Interviewer: The target is the bacterial ribosomal silencing factor RsfS: MNLDAAKAKTVISPDELHALIMTSLDEDKGEEIVSIPLAGKTSIADYMVVASGRSSRQVASMAQKMVERIKKAGRSAKVEGLTNADWVLVDAEDVIVHIFRPEVRTFYNLERMWSFGEDEKA

The starting binder is a nanobody: QLQLQESGPGLVKPSETLSLTCTVSGGSVSSTDYIWGWIRQPPGKGLEWIGHINHRGLTNYNPSLENRVTISVDTSKNQFSLKLSSVTAADTAVYYCARGKFLRIIGPPYREDYRGQGTLVTVSS

The two are predicted to dock like this:
Amino acid sequence: MNLDAAKAKTVISPDELHALIMTSLDEDKGEEIVSIPLAGKTSIADYMVVASGRSSRQVASMAQKMVERIKKAGRSAKVEGLTNADWVLVDAEDVIVHIFRPEVRTFYNLERMWSFGEDEKA
Amino acid sequence: QLQLQESGPGLVKPSETLSLTCTVSGGSVSSTDYIWGWIRQPPGKGLEWIGHINHRGLTNYNPSLENRVTISVDTSKNQFSLKLSSVTAADTAVYYCARGKFLRIIGPPYREDYRGQGTLVTVSS
């Protein structure tokens, strides 16, 4: 009985988690925020989100605050890359977030590897 | 039971092309859940990401090497390969093939979830 109520009321959905993440990035002044829905493309996650911060300190702060907000909402997240913070991954299972400094984002151009629609229009 | 095995010549002359193959067993190079890559470690130095190939056959390369690097896949043999052209002594390193989870890769140094044993390639006259 309590298990059904706990399941229904305490776990935010992947779409709610995605909205929380998008809001978190916006509140922390993330730039060039791109969201890529993954339904029908891969089962690894429901969304991939990419954003930029103007400095390594802002990138690290956005990632750390995002993890805090995710945990307050009852979900879990893992973070990698905070030491240099040129490129940080926040892995929230259903939503995968990459936060870059702008020059690193441009230099590696990894977004094309994550796009499923690039070859759509031959 | 995943295994990644590097193979290729251990000695390459300057200005020639370094060519390595990674043979995958216990997994598939065409899996949409994984990305396949090459990393190297020059003597006495840290790991350097070379590049990777995704489930769509698209490649991404370390910008410092991209003019000289080609990564490809042969699904019929369950292999992927590295070619590095115009080598110099600075390209002497232990070369590793690696697997990462698609979308969970972070840039240099790369955080692979599985790495081969490595093969030393020496560039020398």
């Amino acid at each position: 009985m309590n298990l059904d109520a706990a399941k229904a009321k305490t776990v935010i959905s992947p779409d709610e988690l995605h909205a929380l993440i998008m809001t978190s990035l916006d509140e922390d002044k993330g730039e060039e925020i791109v969201s890529i829905p993954l339904a029908g493309k891969t089962s690894i996650a429901d969304y991939m989100v990419v954003a930029s911060g103007r400095s390594s300190r802002q990138v690290a702060s956005m990632a750390q605050k995002m993890v805090e907000r995710i945990k307050k909402a009852g979900r879990s997240a893992k973070v990698e890359g905070l030491t240099n913070a040129d490129w940080v991954l926040v892995d929230a299972e259903d939503v995968i977030v990459h936060i870059f400094r702008p020059e690193v984002r441009t230099f590696y151009n990894l977004e094309r590897m994550w796009s499923f629609g690039e070859d759509e229009k031959a | 039971q995943l295994q990644l095995q590097e193979s290729g010549p251990g000695l390459v002359k300057p200005s020639e092309t370094l060519s390595l193959t990674c043979t995958v067993s216990g997994g598939s190079v065409s899996s949409t859940d994984y990305i396949w890559g090459w990393i190297r470690q020059p003597p006495g130095k840290g790991l350097e990401w070379i590049g990777h190939i995704n489930h769509r056959g698209l490649t991404n390369y370390n910008p410092s090497l991209e003019n000289r690097v080609t990564i490809s896949v042969d699904t019929s043999k369950n292999q992927f390969s590295l070619k590095l052209s115009s080598v110099t002594a600075a390209d002497t390193a232990v070369y590793y093939c690696a697997r990462g989870k698609f979308l969970r890769i972070i840039g240099p140094p790369y955080r692979e979830d599985y790495r081969g044993q490595g093969t030393l390639v020496t560039v020398s006259s």

Where does it sit?

Designer: It covers a largely hydrophobic surface, made of the target's loop around I44, strand residues including W87 and I96, and the partly helical stretch from F107 to F116. The nanobody reaches it mainly through its CDR2 and CDR3 loops. Numbering is sequential along each chain, with no antibody scheme. Every structure and binding outcome here is computed, and none is measured.

Interviewer: Does N60D/G107F tend to improve or spoil predicted binding?

Designer: It tends to spoil it, so the starting design stays. In CDR2, N60 hydrogen-bonds to the backbone of target Y108 and rests against M113, while G107 in CDR3 grazes target W87. The mutant cannot be placed reliably. Aspartate lacks asparagine's hydrogen-bond donor, and phenylalanine needs far more room than glycine, so either could be responsible.

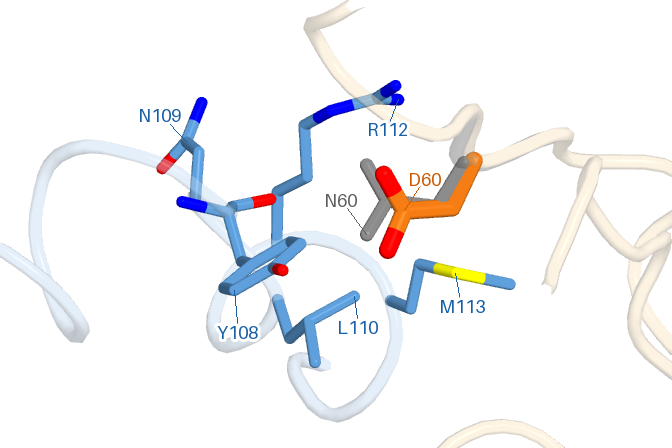
N60D is laid onto the earlier pose near target Y108 and M113, with the old side chain gray, the new one orange and target residues blue. Dashes in these pictures mark polar contacts in a single prediction; the text goes by what most predictions agree on, which may be fewer bonds.

Interviewer: Judge D33H/L103M: does modelled binding drop?

Designer: No, it holds about steady, and neither change is kept. Histidine at 33, in CDR1, still touches target I44 and adds a hydrogen bond to S43. Methionine at 103, in CDR3, keeps the backbone bond to target H98 and trades I96 for L38, W114 and F116. A flexible hydrophobic chain seems to fit this pocket, though the pair brings no net benefit.

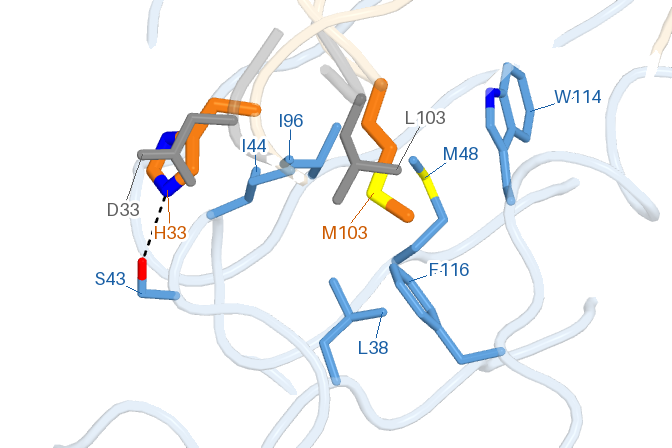
L103M and D33H are shown with target L38, S43, I44, M48, I96, W114 and F116.

Interviewer: After H52I/L58I/F102A, is the nanobody expected to bind more or less avidly?

Designer: More avidly, it seems, and all three carry forward. Both CDR2 isoleucines lie against target M113, which H52 already contacted but L58 only brushed. Their hydrocarbon chains should suit methionine. In CDR3, alanine keeps target W114 but gives up I44 and F116, while binder T32 and D33 gain hydrogen bonds to target T42 and S43. Removing the ring may let CDR1 settle closer, but no change can be credited alone.

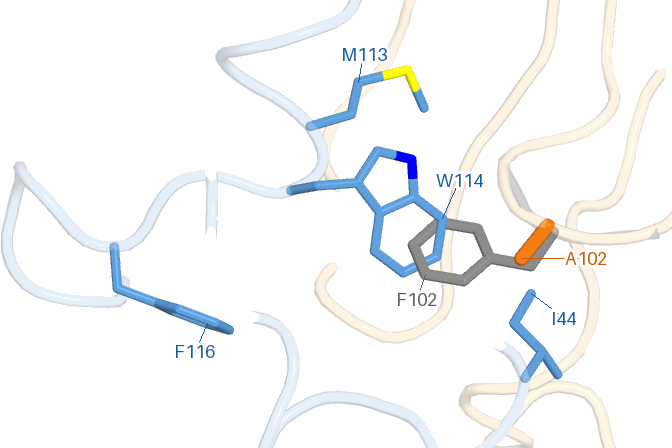
F102A is shown with target I44, M113, W114 and F116.

Interviewer: Would D33W/N60S/A102V disrupt binding?

Designer: Yes, predicted binding is badly disrupted, and the mutant is dropped. In the best design so far, D33 hydrogen-bonds to target T42 and S43, N60 bonds to the backbone of target Y108, and A102 meets target W114. With no dependable pose for the mutant, I can only suggest that tryptophan and valine crowd the site, or that serine falls short of its partner.

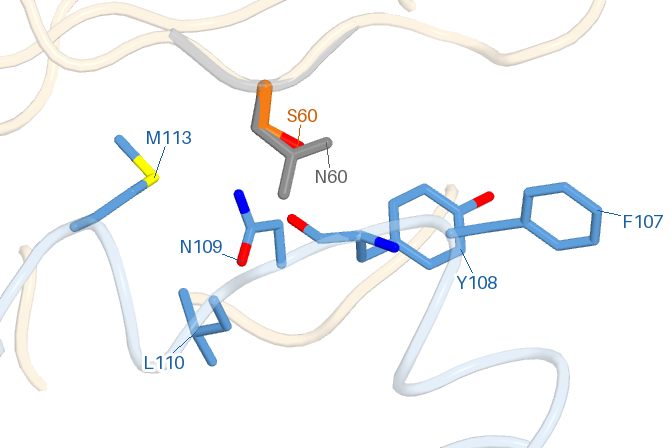
N60S is laid onto the earlier pose near target F107, Y108 and M113.

Interviewer: Tell me whether I105G leaves binding better or worse than in the best design so far.

Designer: Better, by prediction, so it is kept. This CDR3 isoleucine lay against target W87 and L110, and glycine makes no lasting contact. Elsewhere, binder N54, E66 and P109 pick up target W114, F107 and E80, respectively. A more flexible loop may let the nanobody reseat itself.

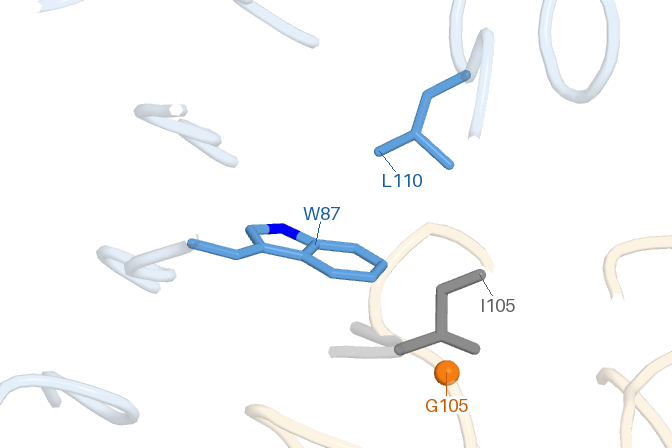
I105G is shown with target W87 and L110.

Interviewer: True or false: I52H/R56I would boost affinity.

Designer: False; computed affinity goes down, and neither stays. Histidine only skims target M113, where isoleucine sat snugly. Binder R56 lightly touched target R112 and S115 through G117, and its replacement finds no stable partner. Poorer packing on the methionine is plausible, though position 56 may contribute.

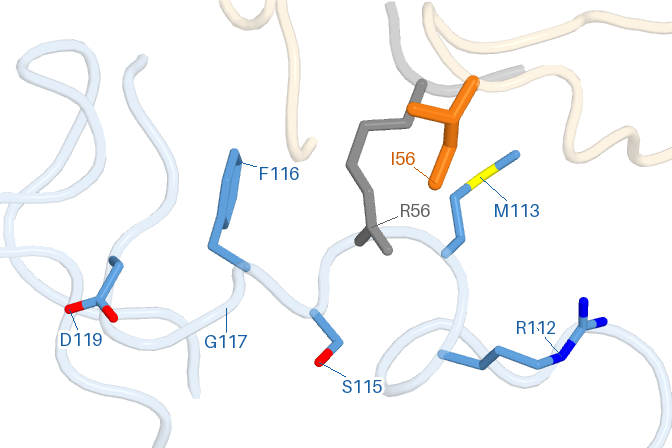
R56I is shown with target R112, S115, F116 and G117.

Interviewer: Does G105I/P109H tend to improve or spoil binding?

Designer: It tends to improve it in the predictions, and both are adopted. The restored isoleucine just grazes target W87, while position 109 in CDR3 exchanges target E80 and W87 for G81. Those contacts explain little. Still, this mutant differs only by P109H from the design that I105G beat, which points to the histidine as helpful.

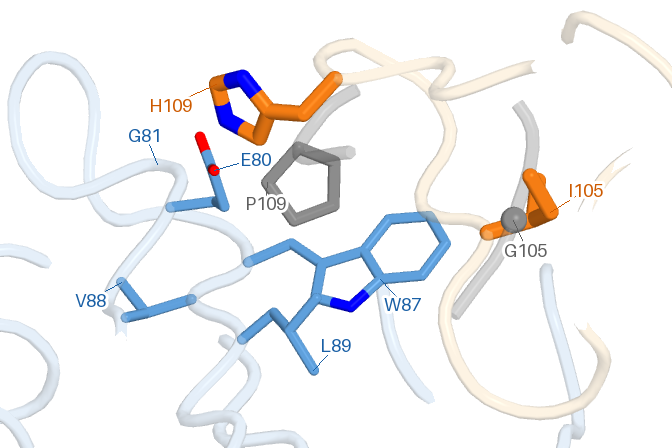
P109H and G105I are shown with target E80, G81 and W87.

Interviewer: Judge Y34G/N54D/R56I: does predicted binding drop?

Designer: Yes, it drops steeply, so all three are discarded. Binder N54, in CDR2, hydrogen-bonded to the backbone of target M113 and touched W114. R56 lay against target F116, and Y34 in CDR1 brushed target W114. No trustworthy pose emerges afterward. Aspartate may be unable to make that backbone bond, and glycine may loosen CDR1, but the effects cannot be separated.

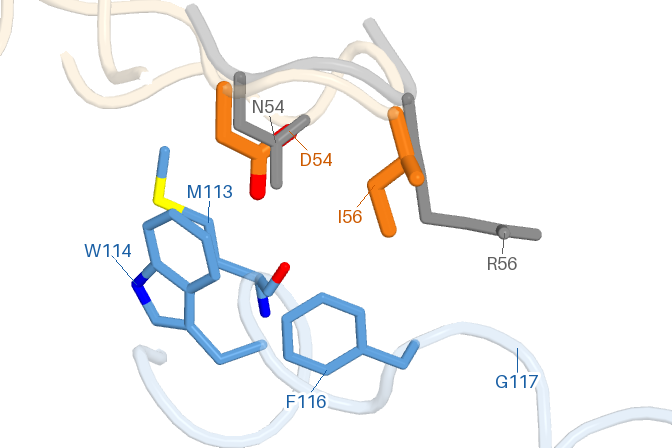
R56I and N54D are laid onto the earlier pose near target M113, W114, F116 and G117.

Interviewer: After N60L/R111F, does it bind more or less avidly?

Designer: Far less avidly, as modelled, and the pair is rejected. Leucine at 60 touches target Y108 and M113 but cannot make asparagine's hydrogen bond to the Y108 backbone. Binder T32, N54 and P108 also lose packing, although T59 gains a backbone bond to target R112. Position 111 in CDR3 has no persistent contact either way, so I suspect the lost N60 bond, without excluding an effect on loop shape.

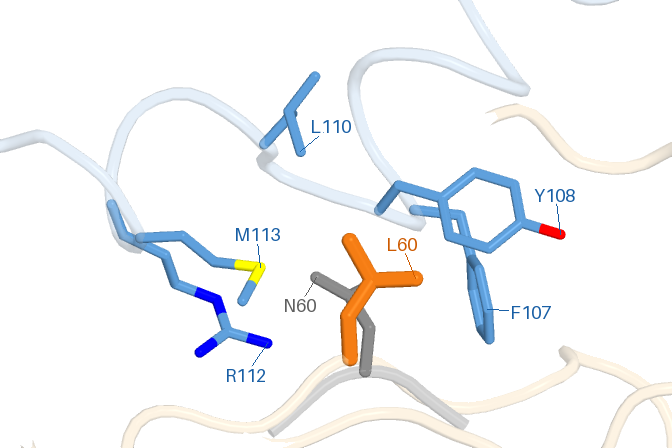
N60L is shown with target F107, Y108, R112 and M113.

Interviewer: Would D33Y/P108V disrupt binding?

Designer: Yes, severely, according to the prediction, so neither is retained. Tyrosine leans on target I44 but forfeits aspartate's hydrogen bonds to T42 and S43, whose hydroxyls and backbone should suit a compact acceptor. In CDR3, valine loses proline's contact with target W87 and also frees a constrained backbone. Either loss could matter.

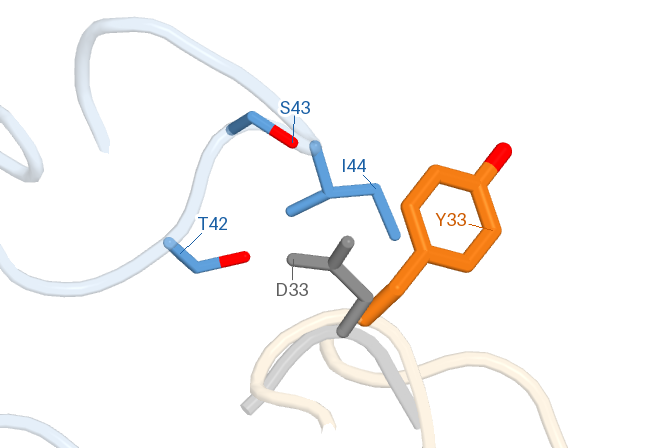
D33Y is shown with target T42, S43 and I44.

Interviewer: Does T59D/Y110G leave predicted binding better or worse?

Designer: Better, and this becomes the best design so far. T59 in CDR2 had no steady partner in the preceding best, whereas aspartate forms both a salt bridge and a backbone hydrogen bond with target R112. Binder I58 now meets that arginine too. Charge pairing is an attractive explanation, but glycine at 110 could help by reshaping CDR3, even though neither it nor the tyrosine holds the target.

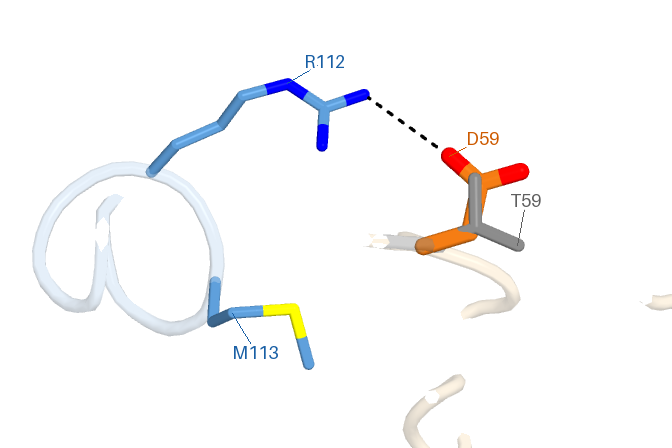
T59D is shown with target R112 and M113, with the old binder laid onto the new pose.

Interviewer: True or false: L103I would boost affinity.

Designer: False; expected affinity falls sharply, so leucine stays. It fills a pocket lined by target L38, T42, I44, M48, I96 and W114. Isoleucine keeps the backbone bond to target H98 but misses L38 and T42, and binder T32, H55 and H109 lose contacts as well. The side chains are the same size, so shape is the likely issue: isoleucine branches nearer the backbone and seems to fill the pocket less well.

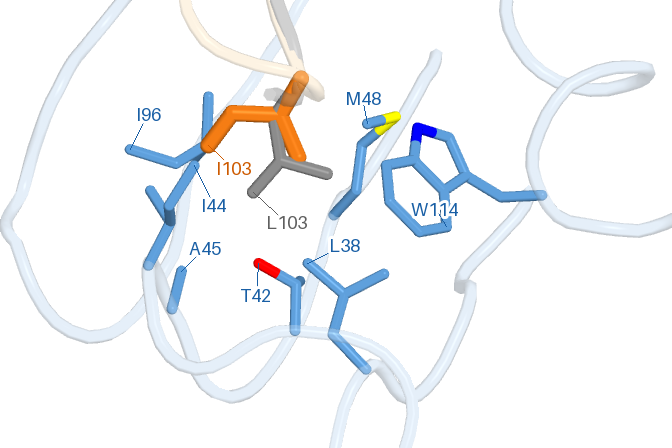
L103I is shown with target L38, T42, I44, M48, I96 and W114.

Interviewer: Does H109L tend to improve or spoil binding?

Designer: It is predicted to spoil it badly, and histidine remains. In the best design so far, H109 now hydrogen-bonds to target D86 and Y108 while nestling against W87 and V104. Leucine retains only W87. This lone change suggests that the spot needs a side chain that can hydrogen-bond as well as pack.

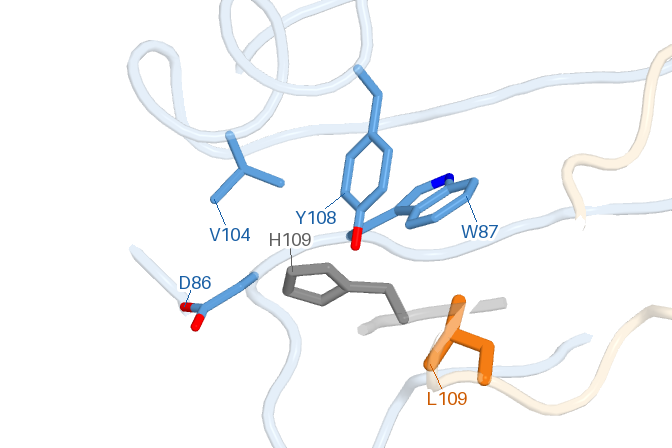
H109L is shown with target D86, W87, V104 and Y108.

Interviewer: Judge D33E/R56N/L103V: does computed binding drop?

Designer: Yes, a long way, and nothing is carried over. Glutamate keeps the charge but loses the hydrogen bonds to target T42 and S43, perhaps because it is too long. Asparagine hardly reaches target F116, where arginine rested. Valine, branched like isoleucine, misses target L38 and T42. Any of these could contribute.

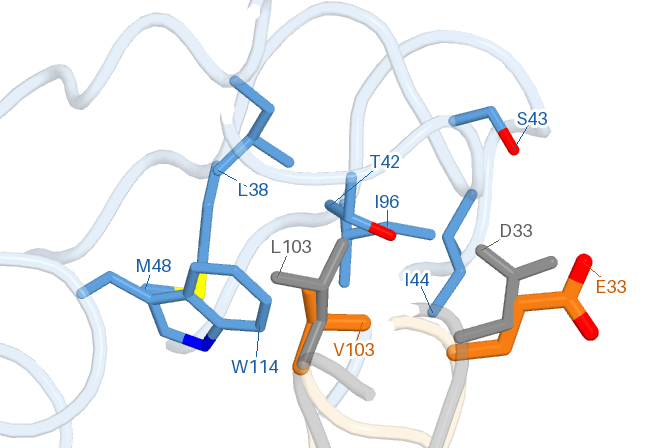
L103V and D33E are shown with target L38, T42, S43, I44 and M48.

Interviewer: After R104F/I105G, is binding more or less avid?

Designer: Much less avid in the model, so both are set aside. Phenylalanine at 104 in CDR3 touches target L89, D91 and I96 but cannot replace arginine's salt bridge to D91. Glycine gives up most of isoleucine's contact with target W87, Y108 and L110, and binder H109 loses its bond to target D86. I105G helped earlier, which casts suspicion on R104F, but the surrounding loop has since changed.

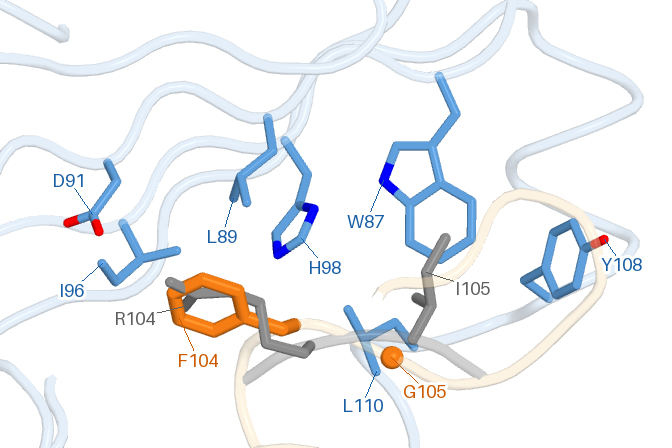
R104F and I105G are shown with target W87, L89, D91, I96, Y108 and L110.

Interviewer: Which design comes out best overall?

Designer: The one carrying H52I/L58I/T59D/F102A/P109H/Y110G, which has a confidently modelled interface and is predicted to bind far better than the start: QLQLQESGPGLVKPSETLSLTCTVSGGSVSSTDYIWGWIRQPPGKGLEWIGIINHRGIDNYNPSLENRVTISVDTSKNQFSLKLSSVTAADTAVYYCARGKALRIIGPHGREDYRGQGTLVTVSS

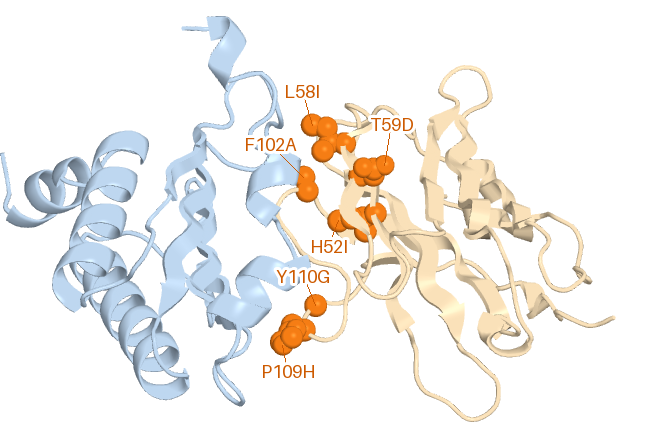
The whole final complex is shown with the target pale blue, the binder pale orange and side chains that differ from the start as orange spheres.

Interviewer: What does this target want from a binder?

Designer: The predictions favor closely fitted hydrophobic packing surrounded by specific polar contacts. Binder position 103 suits leucine, reaching target L38 and T42 within the pocket by I44 and M48, and methionine appears tolerable. Isoleucines at 52 and 58 against target M113 are favored together with a small alanine at 102.

Around that core, they favor binder D33 bonding to target T42 and S43, binder N54 and N60 bonding to the target backbone, and binder H109 engaging target D86 and Y108. Opposite charges pair binder D59 with target R112, and binder R104 with target D91.

The evidence is cleanest at 103 and 109, where single changes argue against isoleucine and leucine, respectively. Most of the rest comes from combined changes, which suggest avoiding glutamate, tyrosine or tryptophan at 33, replacing either asparagine, or trading a hydrogen bond or salt bridge for hydrophobic bulk.